# Swapping residues in a minibinder against Immunity protein 50

The target is Immunity protein 50 of a polymorphic toxin system, from Sphaerotilaceae.

Target sequence: MADRPDLLDYVLFFETEPEWVHSEGWYYGARFSTQRGMDRIIATIAPDEAEFSFEWWQGELLRVRLSSVMASGWEIESSAAKELLRVSFNDERVKFCELQLKPHVRVEWGMSW

Starting binder: ERLILRSPGTGATLIIEVDGNRLRVIVDDVELDAPDIDFVVELTIDREDNAVHFSVRDDDGNPIELPFDVPASLLQ

In silico complex, binder last:
């Protein structure tokens, strides 16, 4: 039996409280803004809307923008040495995205065709 | 270390990794040559028409030629 992460798990992962929470409850949307050196991540987590989106900025330069309403699975690994969020998608072409915040900011996603 | 998902059956797998200011493209565990340039990577997976939009552009918004063919359905 797999449990979804709760809000506290995301607070620990992003190392900050959400700057916005949906009025109907956090499962309908919570937005986080977090910084790792020059890397800034602005992310929206909305499990009950199947939403996962984020922007990765390095200073004033946007590097990655991901927007999805097909998120179907969520896993977090948070420790002193590693911060990793893996999101699975209900899609035949894009299978997953991994957002890492420790040891450094890194994004990876898998596709097939 | 990376996680690689492979398509069931006969399809190729593609891993896109952004690490610092470096774009890495890996097809079936083989890393392809990709330029070190300023870039923006966008991925959109929307609900309507089950569309996926994937693009890589320079900081002026111009498309960057990738070292492999991407199916047209991923470029919408």
């Amino acid at each position: 039996m797999a449990d979804r992460p709760d809000l506290l798990d995301y607070v620990l992962f992003f190392e900050t409280e959400p700057e916005w929470v949906h009025s109907e409850g956090w499962y309908y949307g919570a937005r986080f803004s977090t910084q790792r050196g020059m890397d800034r991540i602005i992310a929206t987590i909305a499990p009950d809307e199947a939403e996962f989106s984020f922007e990765w900025w390095q200073g004033e330069l946007l590097r990655v923008r991901l927007s999805s309403v097909m998120a179907s699975g969520w896993e977090i690994e948070s420790s002193a040495a590693k911060e990793l969020l893996r999101v699975s998608f209900n899609d035949e072409r894009v299978k997953f995205c991994e957002l890492q915040l420790k040891p450094h900011v890194r994004v990876e996603w898998g596709m097939s065709w | 270390e990376r996680l690689i998902l492979r398509s069931p059956g006969t399809g190729a797998t593609l891993i896109i990794e952004v690490d610092g200011n470096r774009l890495r493209v890996i097809v079936d565990d083989v890393e392809l040559d990709a330029p070190d340039i300023d870039f923006v990577v966008e991925l959109t997976i929307d609900r309507e028409d089950n569309a996926v939009h994937f693009s890589v552009r320079d900081d002026d918004g111009n498309p960057i030629e990738l070292p492999f063919d991407v199916p047209a359905s991923l470029l919408q």

All structures and outcomes here are computed predictions, with nothing measured at the bench.

## Trial 1: Leu3 to Phe, Phe68 to Tyr

The binder's Leu3 grazed target Glu108, and its Phe68 rested on target Trp113. With both swapped, predicted binding diminished. No reliable pose emerged, so the cause stayed unclear, and the starting design remained the parent.

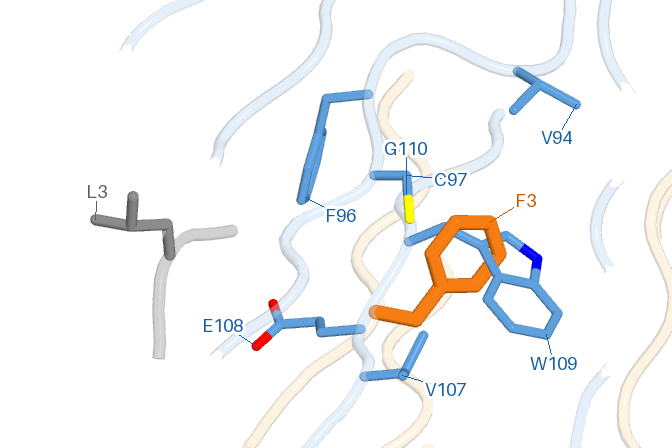
Leu3 to Phe overlaid on the parent's pose near target Phe96 and Glu108, with the old side chain gray, the new orange and target residues blue. The close-ups each come from a single predicted structure, whose polar contacts are dashed; the text counts only contacts that most of the models share.

## Trial 2: Arg2 to His, Leu5 to Ile

Arg2 brushed target Arg106, while Leu5 lay against target Phe96. The variant showed essentially unchanged predicted binding, and the parent stayed. His2 made no lasting contact and Ile5 met target Trp113, perhaps trading one aromatic partner for another.

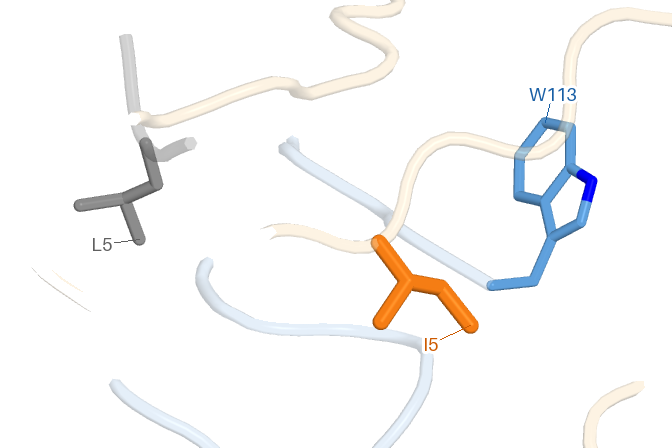
Leu5 to Ile beside target Trp113, with the parent overlaid on the new pose.

## Trial 3: Glu17 to Lys, Asn21 to Asp

Glu17, in binder strand 2, formed a salt bridge with target Arg106 but sat near the like charge of target Glu108. Loop residue Asn21 skimmed target Gln58 and Arg63. This variant won on predicted affinity by a wide margin and became the parent.

The pose shifted. Lys17 had no steady contact, while Asp21 packed on target Trp113 and hydrogen-bonded to it backbone to backbone. Binder strand 3 replaced strand 2 along the target's Val107 to Met111 stretch, and the binder's Ser7 and Thr10 gained hydrogen bonds to target Arg63 and Gln58, respectively. The new arrangement probably mattered more than any single contact.

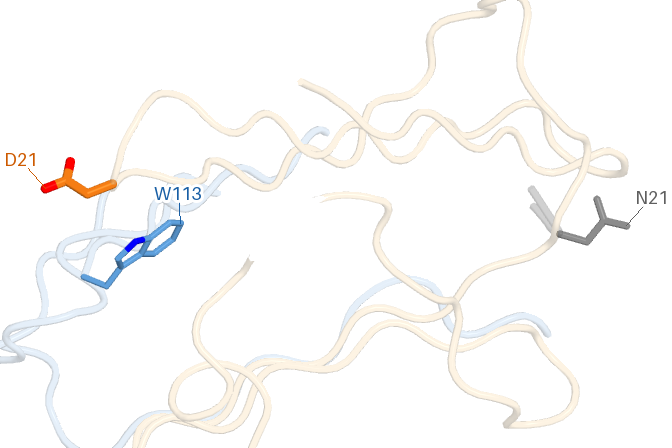
Asn21 to Asp beside target Trp113, with the parent overlaid on the new pose.

## Trial 4: Ile4 to Glu, Glu31 to Ala

Neither Ile4 in strand 1 nor Glu31 in a loop touched the target consistently. The computed verdict was an improved binder, and both swaps were carried forward. The new residues also stayed off the target. Binder Val70 gained packing on target Trp113, but the contacts offered no direct explanation.

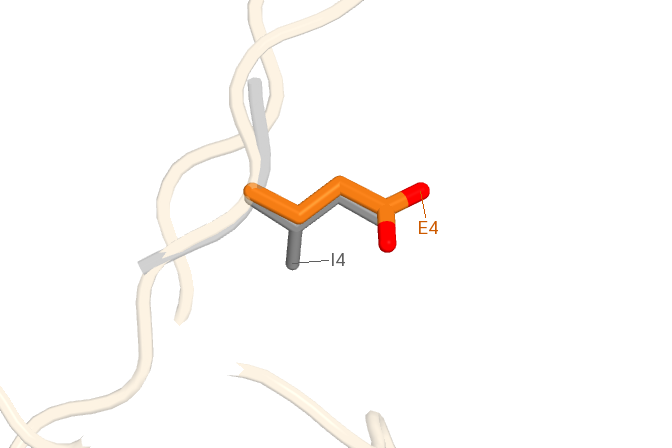
Ile4 to Glu, with no target residue near enough to draw.

## Trial 5: Ser7 to Asp, Asp28 to Ala

Ser7 hydrogen-bonded to target Arg63. Asp28 hydrogen-bonded to target His104 and made a salt bridge with target Arg106. The swaps worsened modelled binding and were dropped. Ala28 kept only packing on Arg106. Asp7 formed a salt bridge with Arg63, but binder Asp38 lost its own, so the new charge may merely have displaced an existing partner.

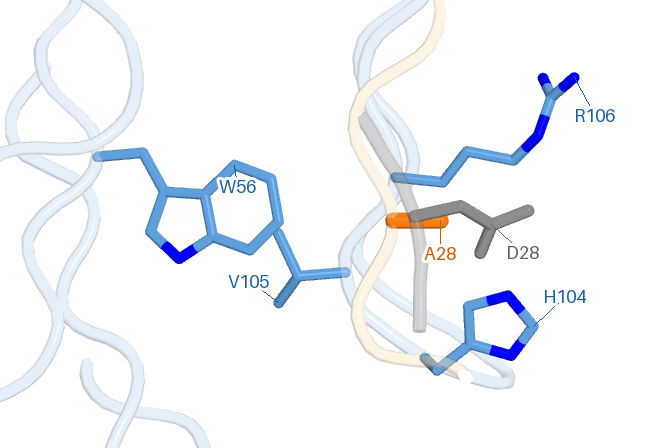
Asp28 to Ala near target His104 and Arg106.

## Trial 6: Asp21 to Asn, Ala51 to Ser

Asp21 held target Trp113, and Ala51 just reached target Arg93. The swaps neither helped nor hurt predicted binding appreciably, so the parent stayed. Ser51 remained marginal, and Asn21 kept the backbone bond and packing. Since this restored the original residue 21, Lys17 looked the likelier source of trial 3's gain.

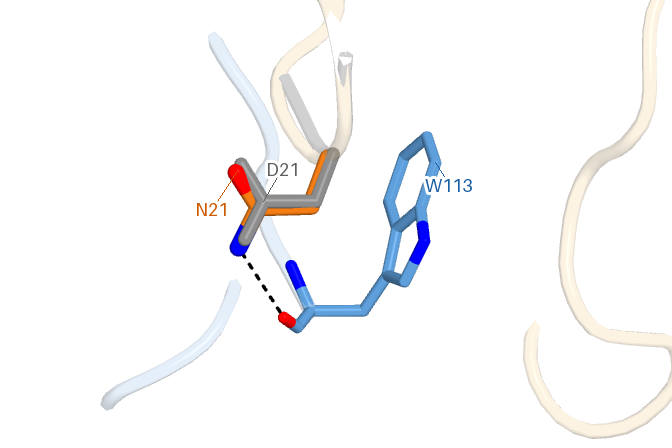
Asp21 to Asn beside target Trp113.

## Trial 7: Asp21 to Tyr, Val41 to Tyr

Asp21 sat against target Trp113. Val41, in strand 4, paired with the backbone of target Arg63 and Arg65 and packed on target Trp109. Predicted binding fell sharply, and the variant was discarded. It gave no trustworthy pose. A tyrosine may be too bulky for Val41's place, though either swap could have been responsible.

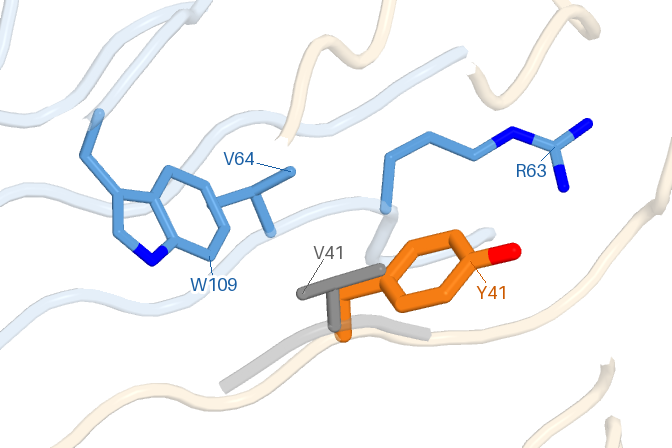
Val41 to Tyr among target Arg63, Val64 and Trp109.

## Trial 8: Asp21 to Gly, Leu43 to Tyr

Asp21 again leaned on target Trp113, while strand 4's Leu43 packed against target Leu66, Val94, Trp109 and Met111. The variant showed poorer predicted binding and was set aside. Gly21 kept the backbone bond but lost the packing. Tyr43 retained leucine's partners, yet binder Phe54 lost target Met111, suggesting that the larger ring crowded this hydrophobic patch.

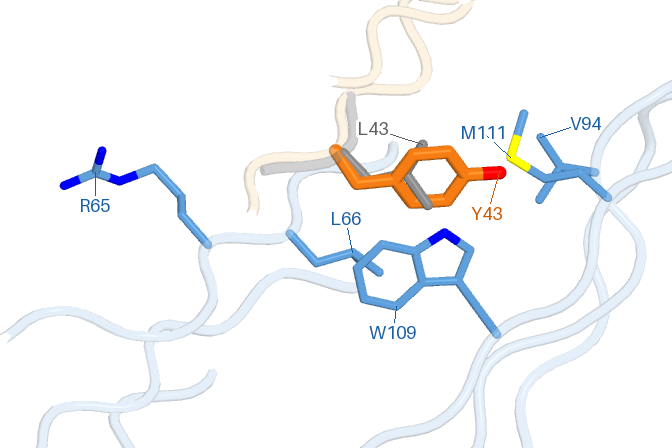
Leu43 to Tyr among target Leu66, Val94, Trp109 and Met111.

## Trial 9: Arg22 to Gln, Glu42 to Leu

Arg22 packed on target Ser112, and Glu42 made a salt bridge with target Arg65. Against the parent, the variant lost heavily on predicted affinity and was dropped. Gln22 only grazed target Arg93, and Leu42 lay on target Phe96 and Glu108. Such different partners suggested that the binder had reseated, possibly for want of the salt bridge.

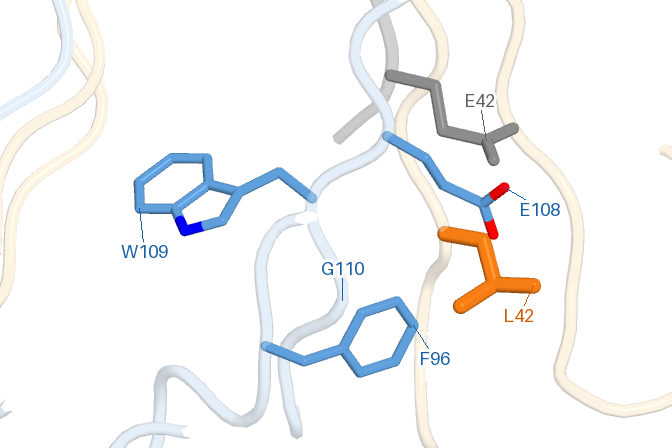
Glu42 to Leu near target Phe96 and Glu108, with the parent overlaid on the new pose.

## Trial 10: Thr10 to Asp, Leu23 to Phe

Loop residue Thr10 packed on target Met38 and Gln58 and hydrogen-bonded to target Gln58 and Arg63. Leu23, in strand 3, lay on target Met111 and Trp113. The computed verdict was an impaired binder, so the parent stood. Asp10 scarcely reached Met38, Phe23 stopped packing on Met111, and binder Asp21 lost Trp113. Either swap could have loosened the fit.

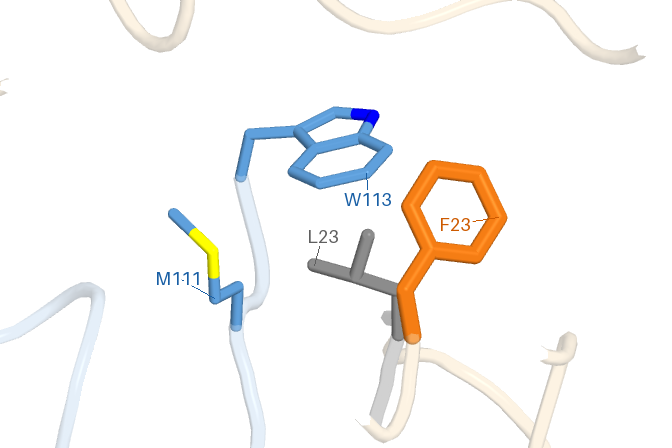
Leu23 to Phe beside target Met111 and Trp113.

## Trial 11: Leu23 to Phe, Phe39 to His

Leu23 touched target Met111 and Trp113, while Phe39 packed on target Arg63 and hydrogen-bonded to it through the backbone. This pair worsened predicted binding and was not kept. His39 retained only the hydrogen bond. Phe23 held leucine's contacts, but binder Asp21 again lost its packing on Trp113, hinting that the ring displaced it.

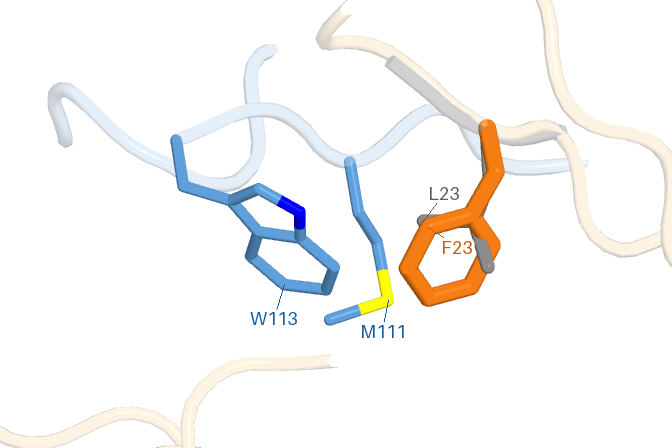
Leu23 to Phe with target Met111 and Trp113.

## Trial 12: Arg24 to Lys, Glu42 to Gln

Arg24 formed a salt bridge with target Glu108, despite the nearby positive charge of target Arg106. Glu42 paired with target Arg65. The swaps badly hurt modelled binding, and the parent remained. Lys24 made no stable contact, and Gln42 hydrogen-bonded to Glu108 instead of Arg65. Both salt bridges were gone, and as in trial 9, the missing acid may have let the binder slip.

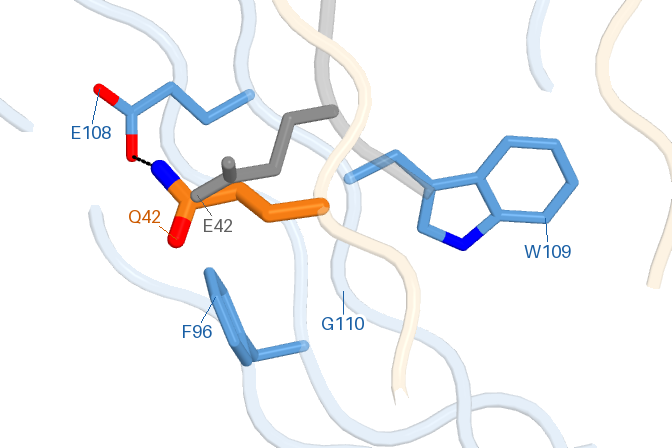
Glu42 to Gln near target Phe96 and Glu108, with the parent overlaid on the new pose.

## Trial 13: Asp21 to Gln, Asp69 to Ala

Asp21 bonded to and packed on target Trp113, which Asp69 only brushed. Predicted binding was roughly preserved, and the parent was retained. Both replacements reproduced the old contacts, so neither negative charge appeared necessary.

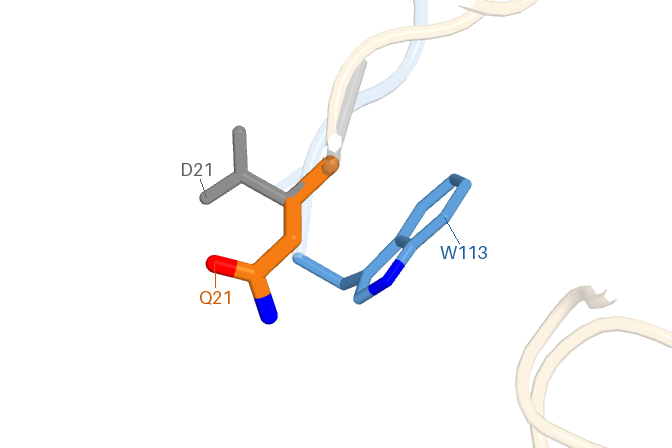
Asp21 to Gln beside target Trp113.

## Trial 14: Ala12 to Glu, Val52 to Lys

Ala12 lightly touched target Gln58 and Arg63, and Val52 in strand 5 packed on target Arg93. The variant showed weaker predicted binding and was dropped. Glu12 gained contacts with target Trp56 and Gln58 but approached the acidic target Asp39, while Lys52 lost Arg93. Like-charge repulsion was plausible at both sites.

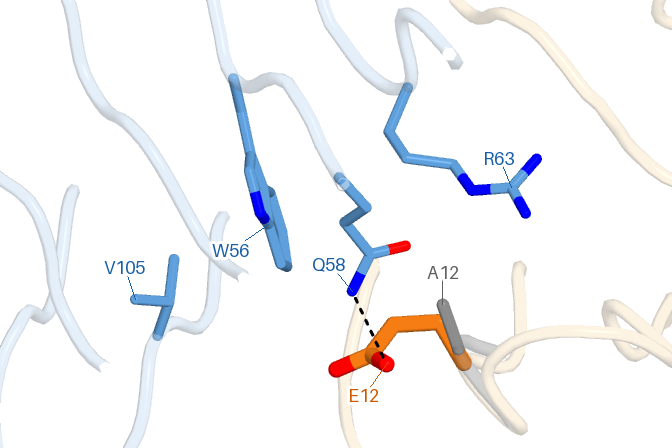
Ala12 to Glu near target Trp56, Gln58 and Arg63.

## Trial 15: Asp38 to Trp, Val52 to Ser

Asp38 made a salt bridge with target Arg63, and Val52 rested on target Arg93. The variant lost to the parent on predicted affinity and went no further. Trp38 packed on target Leu61, and Ser52 hydrogen-bonded to target Asp91 and Arg93. These gains apparently did not offset the lost salt bridge and nonpolar packing, including binder Phe54's on target Trp109.

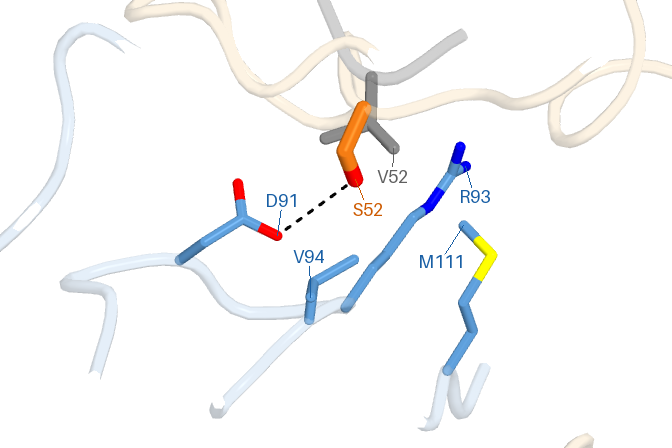
Val52 to Ser near target Asp91 and Arg93.

## Trial 16: Thr10 to Val, Asp29 to Glu

Thr10 hydrogen-bonded to target Gln58 and Arg63, while Asp29 grazed target His104. The modelled verdict was a weaker binder, leaving the parent in place. Val10, lacking a hydroxyl, kept only packing on Gln58. The longer Glu29 reached target Trp56, Gln58 and His104 but neared target Asp39. Lost hydrogen bonds and repulsion may both have contributed.

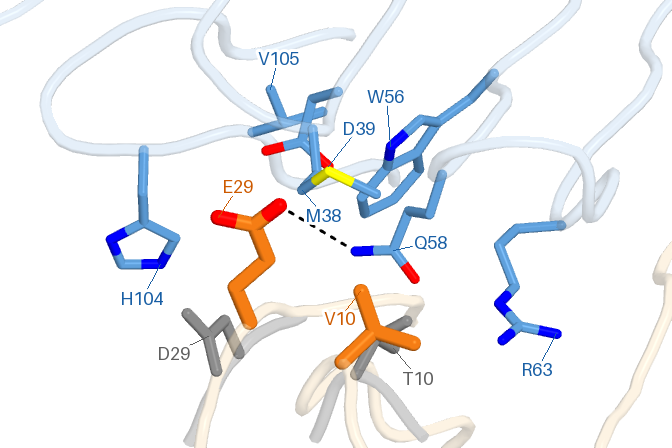
Thr10 to Val and Asp29 to Glu near target Asp39, Trp56, Gln58, Arg63 and His104.

## Trial 17: Ala12 to Ser, Val27 to Lys

Ala12 made slight contact with target Gln58 and Arg63. Val27 packed on target Trp56 and Val64 and paired with the backbone of target Val107. The swaps greatly worsened predicted binding and were rejected. The pose shifted: Ser12 bonded to target Trp113, Lys27 only skimmed it, and binder Leu14 returned to target Met111, as in the starting design. Lysine's charge probably could not settle into valine's hydrophobic site.

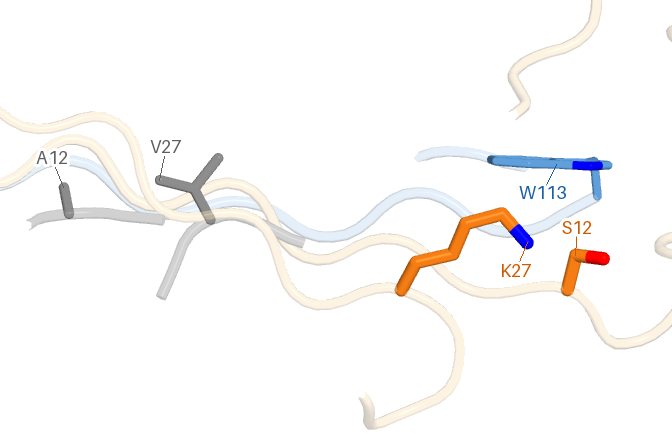
Ala12 to Ser and Val27 to Lys with target Trp113, the parent overlaid on the new pose.

## The best design

The trial 4 variant was best overall, carrying Ile4 to Glu, Glu17 to Lys, Asn21 to Asp and Glu31 to Ala. It was predicted to bind far better than the starting design, with a confidently modelled interface.

Final sequence: ERLELRSPGTGATLIIKVDGDRLRVIVDDVALDAPDIDFVVELTIDREDNAVHFSVRDDDGNPIELPFDVPASLLQ

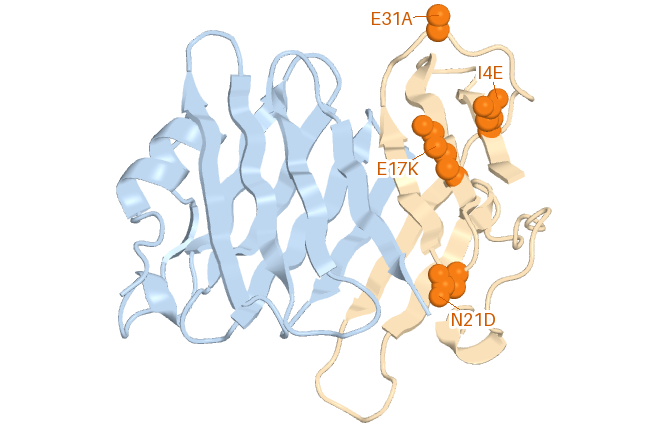
The final complex, with the target pale blue, the binder pale orange and the changed side chains as orange spheres.

## What this target wants

The predictions favor a binder that pairs backbone to backbone with two target strands: binder strand 3 along Val107 to Met111, and binder strand 4 along Arg63 to Val69. Compact hydrophobic side chains suit binder positions 23, 25, 27, 41, 43 and 45, covering target Trp56, Val64, Leu66, Val94, Trp109 and Met111. Binder Phe39, Val52 and Phe54 add packing.

Around that core, the models favor binder acids at 28, 38 and 42, facing target Arg106, Arg63 and Arg65, and arginine at 24, facing target Glu108. Threonine suits binder position 10, while position 21 accepts Asp, Asn or Gln against target Trp113.

They disfavor larger aromatics at binder positions 23, 41 and 43, lysine at 27 or 52, neutralizing Glu42, and acids that reach toward target Asp39. Because the swaps came in pairs, each single-position preference remains an inference.